Fitting an antibody to a sulfur carrier protein

How does an antibody hold a surface that is partly greasy and partly bare backbone? The molybdopterin synthase sulfur carrier subunit from Hadesarchaea archaeon poses this problem: its leucine-rich face, edged with glutamates, lies beside a tail of proline, alanine and glycine. All structures and binding effects here are computed, and none is measured.

Target sequence: MNLFRSLSQNTVMPRVRVKPGLLLTEKIGEVEIEGNTVGEILGEFERRFSRELEELELLEKGKLPPSFILLLNGRNVKLLEGERTRVKEGDLLMILPPAAGG

Starting antibody Fv: VH: QVQLVQSGAEVAKPGTSVKLSCKASGYTFDKDYVQWVKQRPGQGLEWIGTILLSSGAAGYAQKFQGKATLTADKSSKTVYMHLSSLASEDSAVYYCARNDGDYDGQAIYWGQGTSVTVSS VL: DIVMTQSHLSMSTSLGDPVSITCKASQDVFEVLAWYQQKPGQSPRRLIYSASNRAIGVPDRFTGSGAGTDFTFTISSVQAEDLAVYYCQQVLELPFTFGGGTKLEIK

Binder residues carry HC or LC for the heavy or light chain, and unprefixed residues belong to the target. Numbering is sequential along each chain.

In the starting model, the first two HC binding loops, CDR-H1 and CDR-H2, meet L23 and the stretch around E57. The LC covers L22, L71, M94 and L96 and reaches the terminal glycines. Each design is made from, and compared with, the best so far, called the incumbent.

Problem: Summarise the predicted binding consequence of HC S54Y and S55G with LC F30Y and L92F.

Solution: Greatly reduced binding is predicted. HC S54 loses the hydroxyl that can hydrogen-bond to the backbone of L56 and E57, and HC S55 loses its side chain beside L56. Both LC edits add bulk near M94. The model cannot place this design reliably, so the edit responsible is unknown.

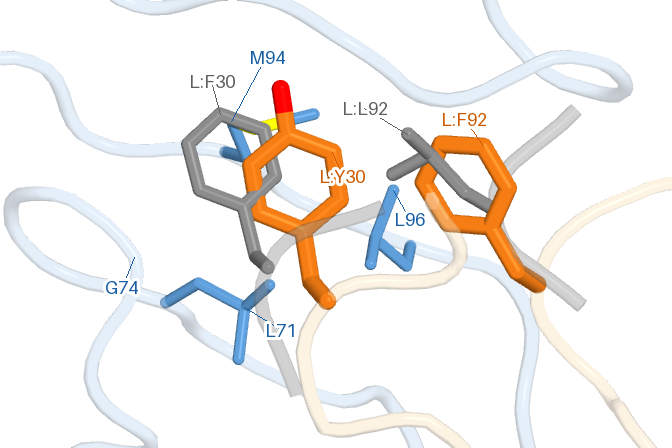
LC F30Y and L92F near L71, G74, M94 and L96, with old side chains grey, new ones orange and target residues blue. Each close-up shows one of several predicted models, with close polar atoms joined by dashes; the text follows the consensus of the predictions, so the two can differ.

Problem: Is LC E93Q with F96L expected to bind less well than the incumbent?

Solution: No, comparable binding is expected. In CDR-L3, LC E93 has no steady partner, and glutamine only grazes L22. LC F96 rests against L22 and A100, whereas leucine just brushes L22. Elsewhere LC L94 gains L23 and LC V32 loses L96, perhaps an even trade. The incumbent stays.

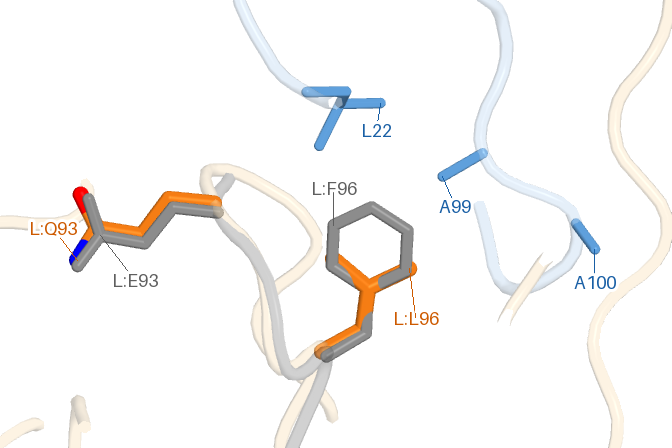
LC F96L and E93Q with L22, A99 and A100.

Problem: True or false: HC S54H, S55M and D104Y with LC A34Q are predicted to cost some binding.

Solution: True, binding is predicted to fall. The edits remove the charge behind HC D104's salt bridge to K78, replace both serines beside L56, and enlarge LC A34 near G101. No dependable pose emerges to separate these effects.

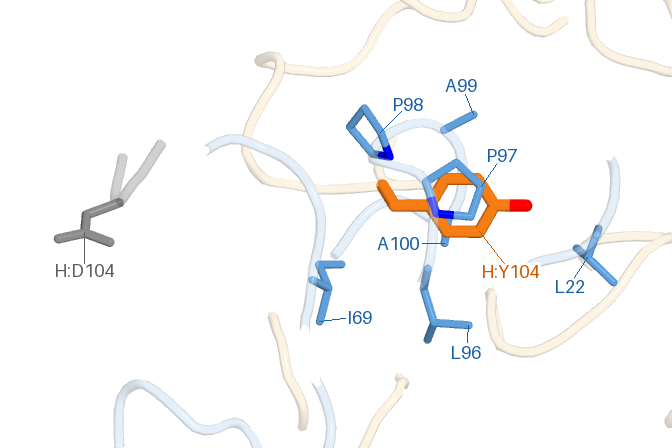
HC D104Y, overlaid on the earlier pose, with L22, I69 and L96 through A100.

Problem: With HC Q106I, is the binder modelled as less sticky toward the target?

Solution: Yes, far less sticky in the prediction. This CDR-H3 glutamine has no steady target contact in the incumbent, and the edited binder's placement is uncertain. The contacts do not explain the loss.

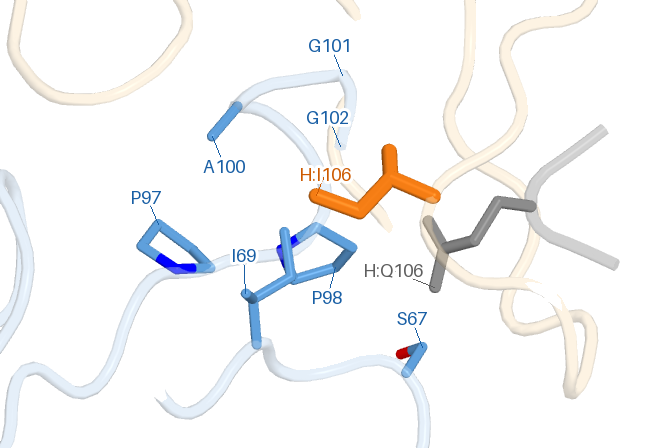
HC Q106I, overlaid on the earlier pose, with S67, I69 and the target's tail.

Problem: Summarise what HC Y103F with LC Y49E does to computed binding.

Solution: Reduced binding is predicted. HC Y103 lightly touches S67 and K78, while framework residue LC Y49 skims G101 and G102. A glutamate near the target's terminal carboxylate could be unfavourable, but with paired edits and no trustworthy pose, that is conjecture.

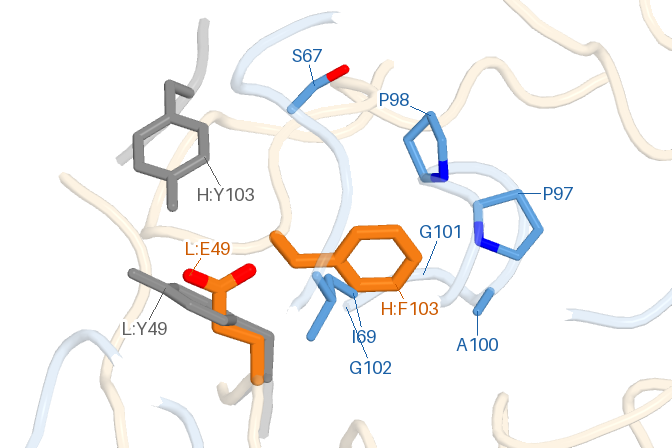
HC Y103F and LC Y49E, overlaid on the earlier pose, with S67, I69, G101 and G102.

Problem: Is weaker binding predicted for HC Y33F with A57L?

Solution: No, better binding is predicted, and both edits are carried forward. Without its hydroxyl, the CDR-H1 ring keeps L23 and P97 and exchanges A99 for F68 and P98, plausibly suiting this nonpolar patch. HC L57, like the alanine, only grazes L23 and L56. At the tail, HC Q35, HC I108 and LC Y36 gain contacts, although HC N99 loses its hydrogen bond to P98. Neither edit can be credited alone.

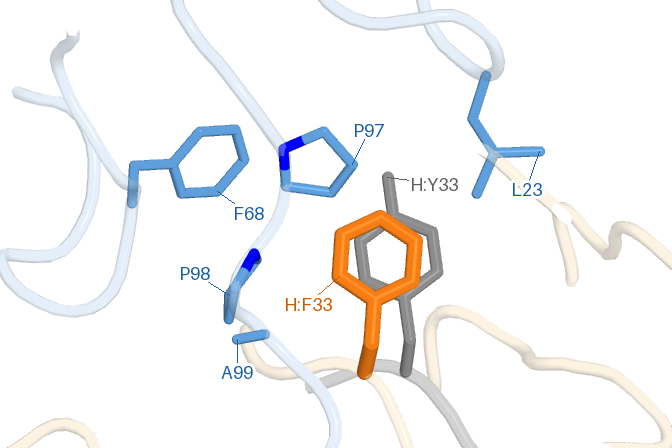
HC Y33F among L23, F68, P97, P98 and A99.

Problem: True or false: HC S54G with LC F96M would cost the binder some of its predicted binding.

Solution: False, it gains predicted binding and becomes the incumbent. LC F96 now only skims P98 and A100, whereas methionine settles against L22 and A99, perhaps because it can bend to fit. HC G54 gives up the hydrogen bond to E57. Elsewhere HC T50 meets L23 and HC L57 reaches K27 and L56, while HC D104's salt bridge disappears. Either edit could drive the gain.

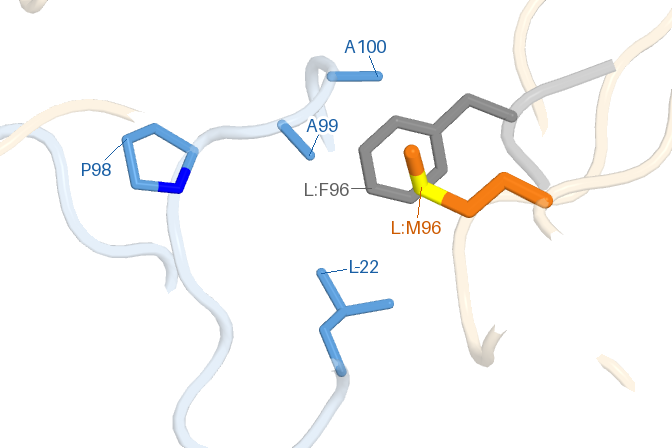
LC F96M beside L22, P98, A99 and A100.

Problem: Is HC G59L predicted to make the binder less sticky?

Solution: Yes, it is modelled as less sticky. The CDR-H2 leucine presses on L23, which glycine hardly reaches, but HC T50 and LC L94 both lose L23, and HC L57 loses K27. The newcomer seems to displace useful neighbours.

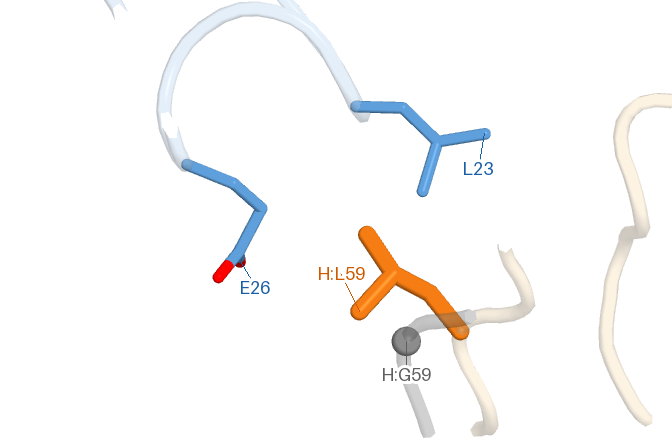
HC G59L near L23 and E26.

Problem: Summarise the computed effect on binding of HC K31T and L57V with LC L92E and L94F.

Solution: Sharply reduced binding is predicted. HC K31 lies along E57, L58, E60 and P65, and HC L57 spans L23, K27 and L56, so shorter replacements may fall short. The LC edits put charge beside M94 and a ring beside L22 and L23. Without a credible pose, all remain suspects.

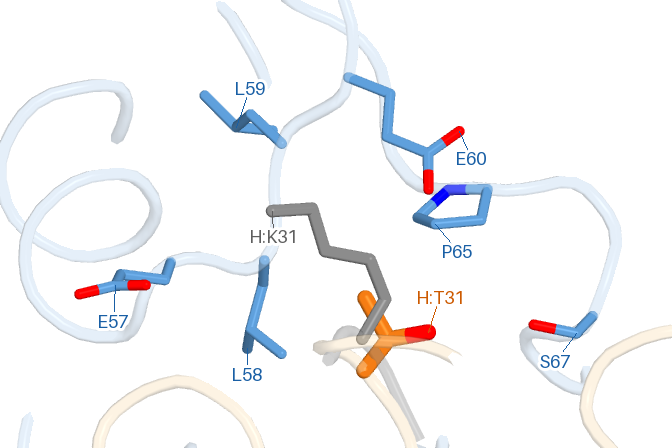
HC K31T with E57 through E60, P65 and S67.

Problem: Is HC T50S expected to bind less well than the incumbent?

Solution: No, similar binding is expected. Removing threonine's methyl group loosens the contact with L23, which suggests that this contact contributes little by itself. The incumbent keeps threonine.

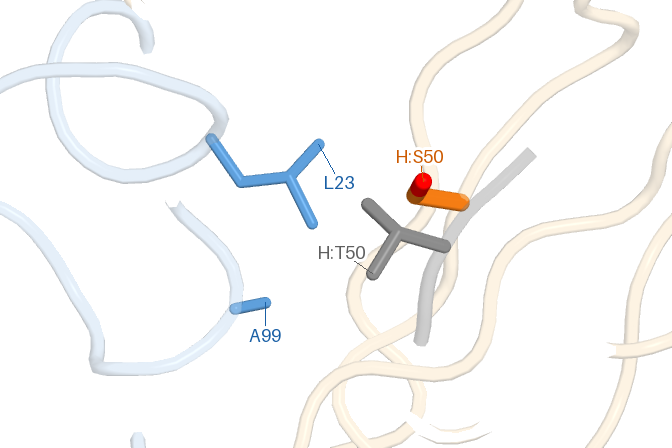
HC T50S beside L23 and A99.

Problem: True or false: HC Y103G and Q106I with LC E31Y and N53T are predicted to weaken binding.

Solution: False, predicted binding is retained. LC Y31 leans on R75 in place of a salt bridge, and HC Q106's hydrogen bond to the S67 backbone, present in this incumbent, goes. So do the faint contacts of HC Y103 with K78 and LC N53 with L79. These changes may be minor or may cancel, and none is kept.

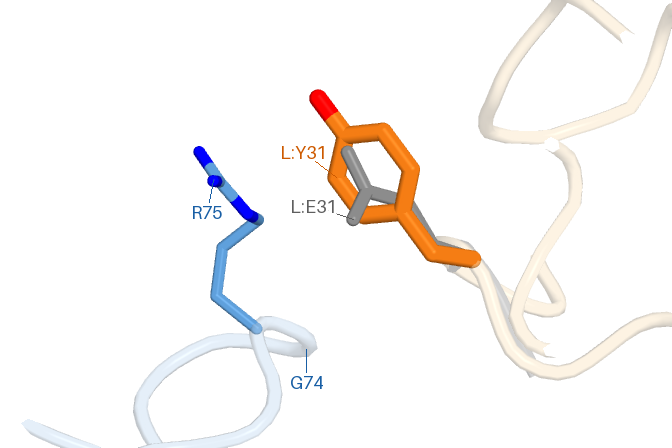
LC E31Y beside G74 and R75.

Problem: With LC V91S, is the binder expected to become less sticky?

Solution: No, it is predicted to become stickier, and the edit joins the incumbent. Serine preserves valine's contact with G101 and adds a hydrogen bond to the G102 backbone, although LC M96 loses L22. Glycine offers only backbone, so a small hydroxyl is probably the better partner.

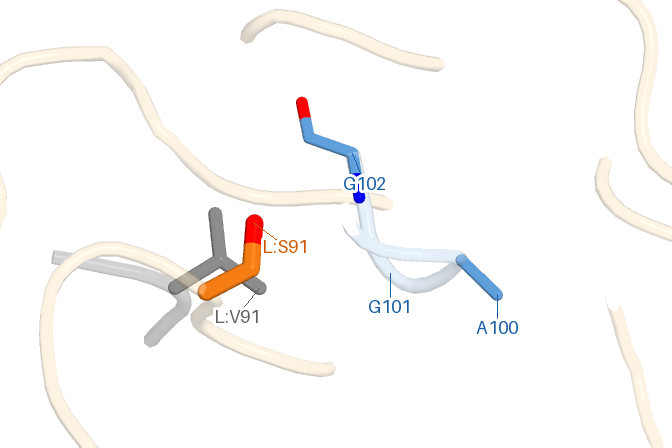
LC V91S with A100, G101 and G102.

Problem: Summarise the modelled binding consequence of HC T50H, L57I and G59V with LC S91L.

Solution: Much weaker binding is predicted. Leucine cannot supply LC S91's side-chain hydrogen bond to G102, and the HC edits add bulk or shift branching around L23. Crowding is plausible at either place, but the complex is too uncertain to tell.

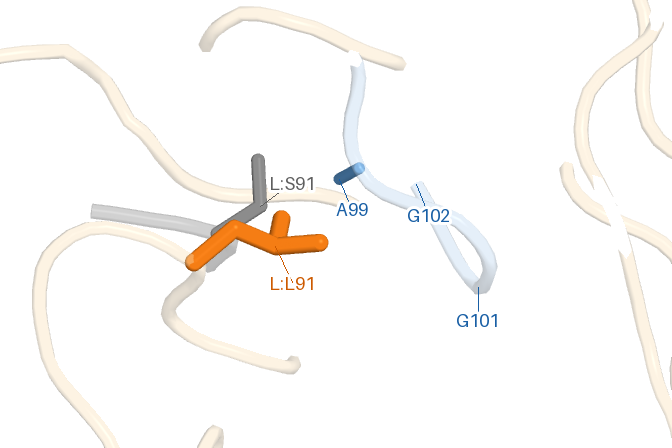
LC S91L with A99, G101 and G102.

Problem: Is poorer binding expected from HC D30T and K31R with LC E31I and V32I?

Solution: No, far better binding is expected, and all these edits are kept. LC I31 trades the R75 salt bridge for contact with L71, while LC I32 retains L71 and L96 and adds A100. HC T30 brushes E57, where aspartate had no steady partner. HC R31 keeps L58 and P65 but releases E57 and E60.

The pose also shifts: HC Q35 moves its hydrogen bond from A100 to G102, and the HC G101 backbone bonds to S67. More nonpolar contact and less negative charge near E57 may both help, though no edit is isolated.

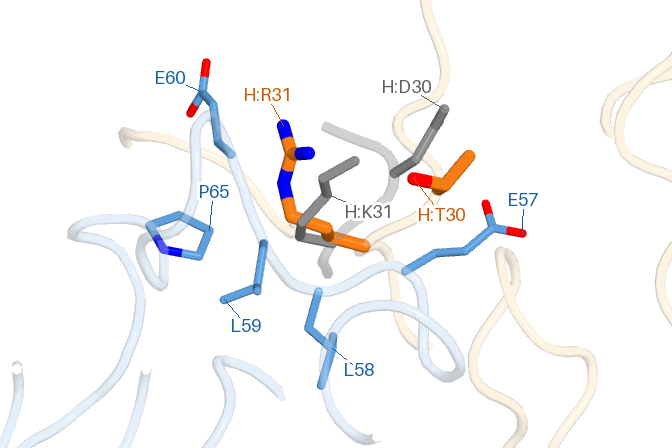
HC K31R and D30T with E57 through E60 and P65.

Problem: True or false: HC Q106I would cost this incumbent some predicted binding.

Solution: False, computed binding is about the same, and glutamine stays. It only grazes S67 and I69, and isoleucine makes no steady contact. The same edit is predicted to be very costly in the starting design, so its effect appears to depend on the surrounding sequence.

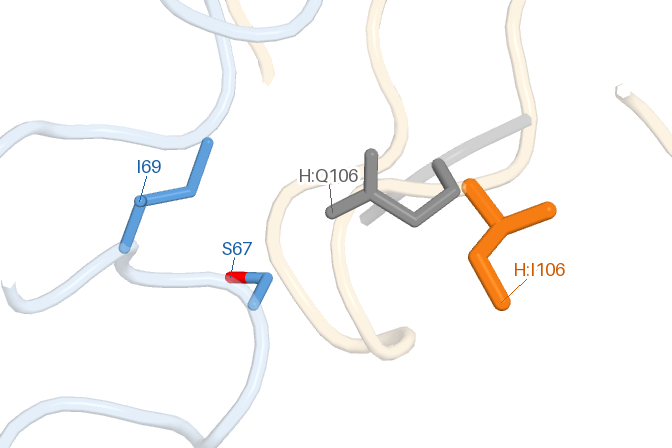
HC Q106I near S67 and I69.

The best design overall is predicted to bind far better than the start, with a confidently modelled interface. It carries HC D30T, K31R, Y33F, S54G and A57L, plus LC E31I, V32I, V91S and F96M.

Final sequence: VH: QVQLVQSGAEVAKPGTSVKLSCKASGYTFTRDFVQWVKQRPGQGLEWIGTILLGSGLAGYAQKFQGKATLTADKSSKTVYMHLSSLASEDSAVYYCARNDGDYDGQAIYWGQGTSVTVSS VL: DIVMTQSHLSMSTSLGDPVSITCKASQDVFIILAWYQQKPGQSPRRLIYSASNRAIGVPDRFTGSGAGTDFTFTISSVQAEDLAVYYCQQSLELPMTFGGGTKLEIK

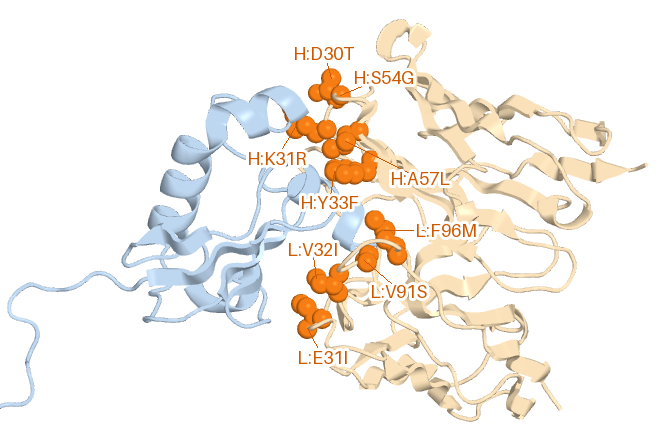
The final complex, with the target pale blue, the binder pale orange and changed side chains as orange spheres.

The predictions favour nonpolar side chains over the target's greasy face. HC F33 and L57 meet L23, HC L52 covers L56 and L58, and LC L94 and M96 meet L22. LC F30, I31, I32 and L92 cover the patch formed by L71, M94 and L96, while a long side chain at HC 31 lies along L58 and P65. Several of these choices are supported only as groups.

At the tail, the predictions favour hydrogen-bond donors: HC Q35 and N99, and LC Y36, R46 and S91. The small hydroxyl at LC 91 has the clearest individual support. By contrast, the salt bridges to R75 and K78 appear dispensable.

The predictions disfavour leucine at HC 59, where L23 is already surrounded. More tentatively, since the evidence comes from combined edits, they argue against bulk at HC 54 and LC 91, and against acidic side chains at LC 49 and LC 92.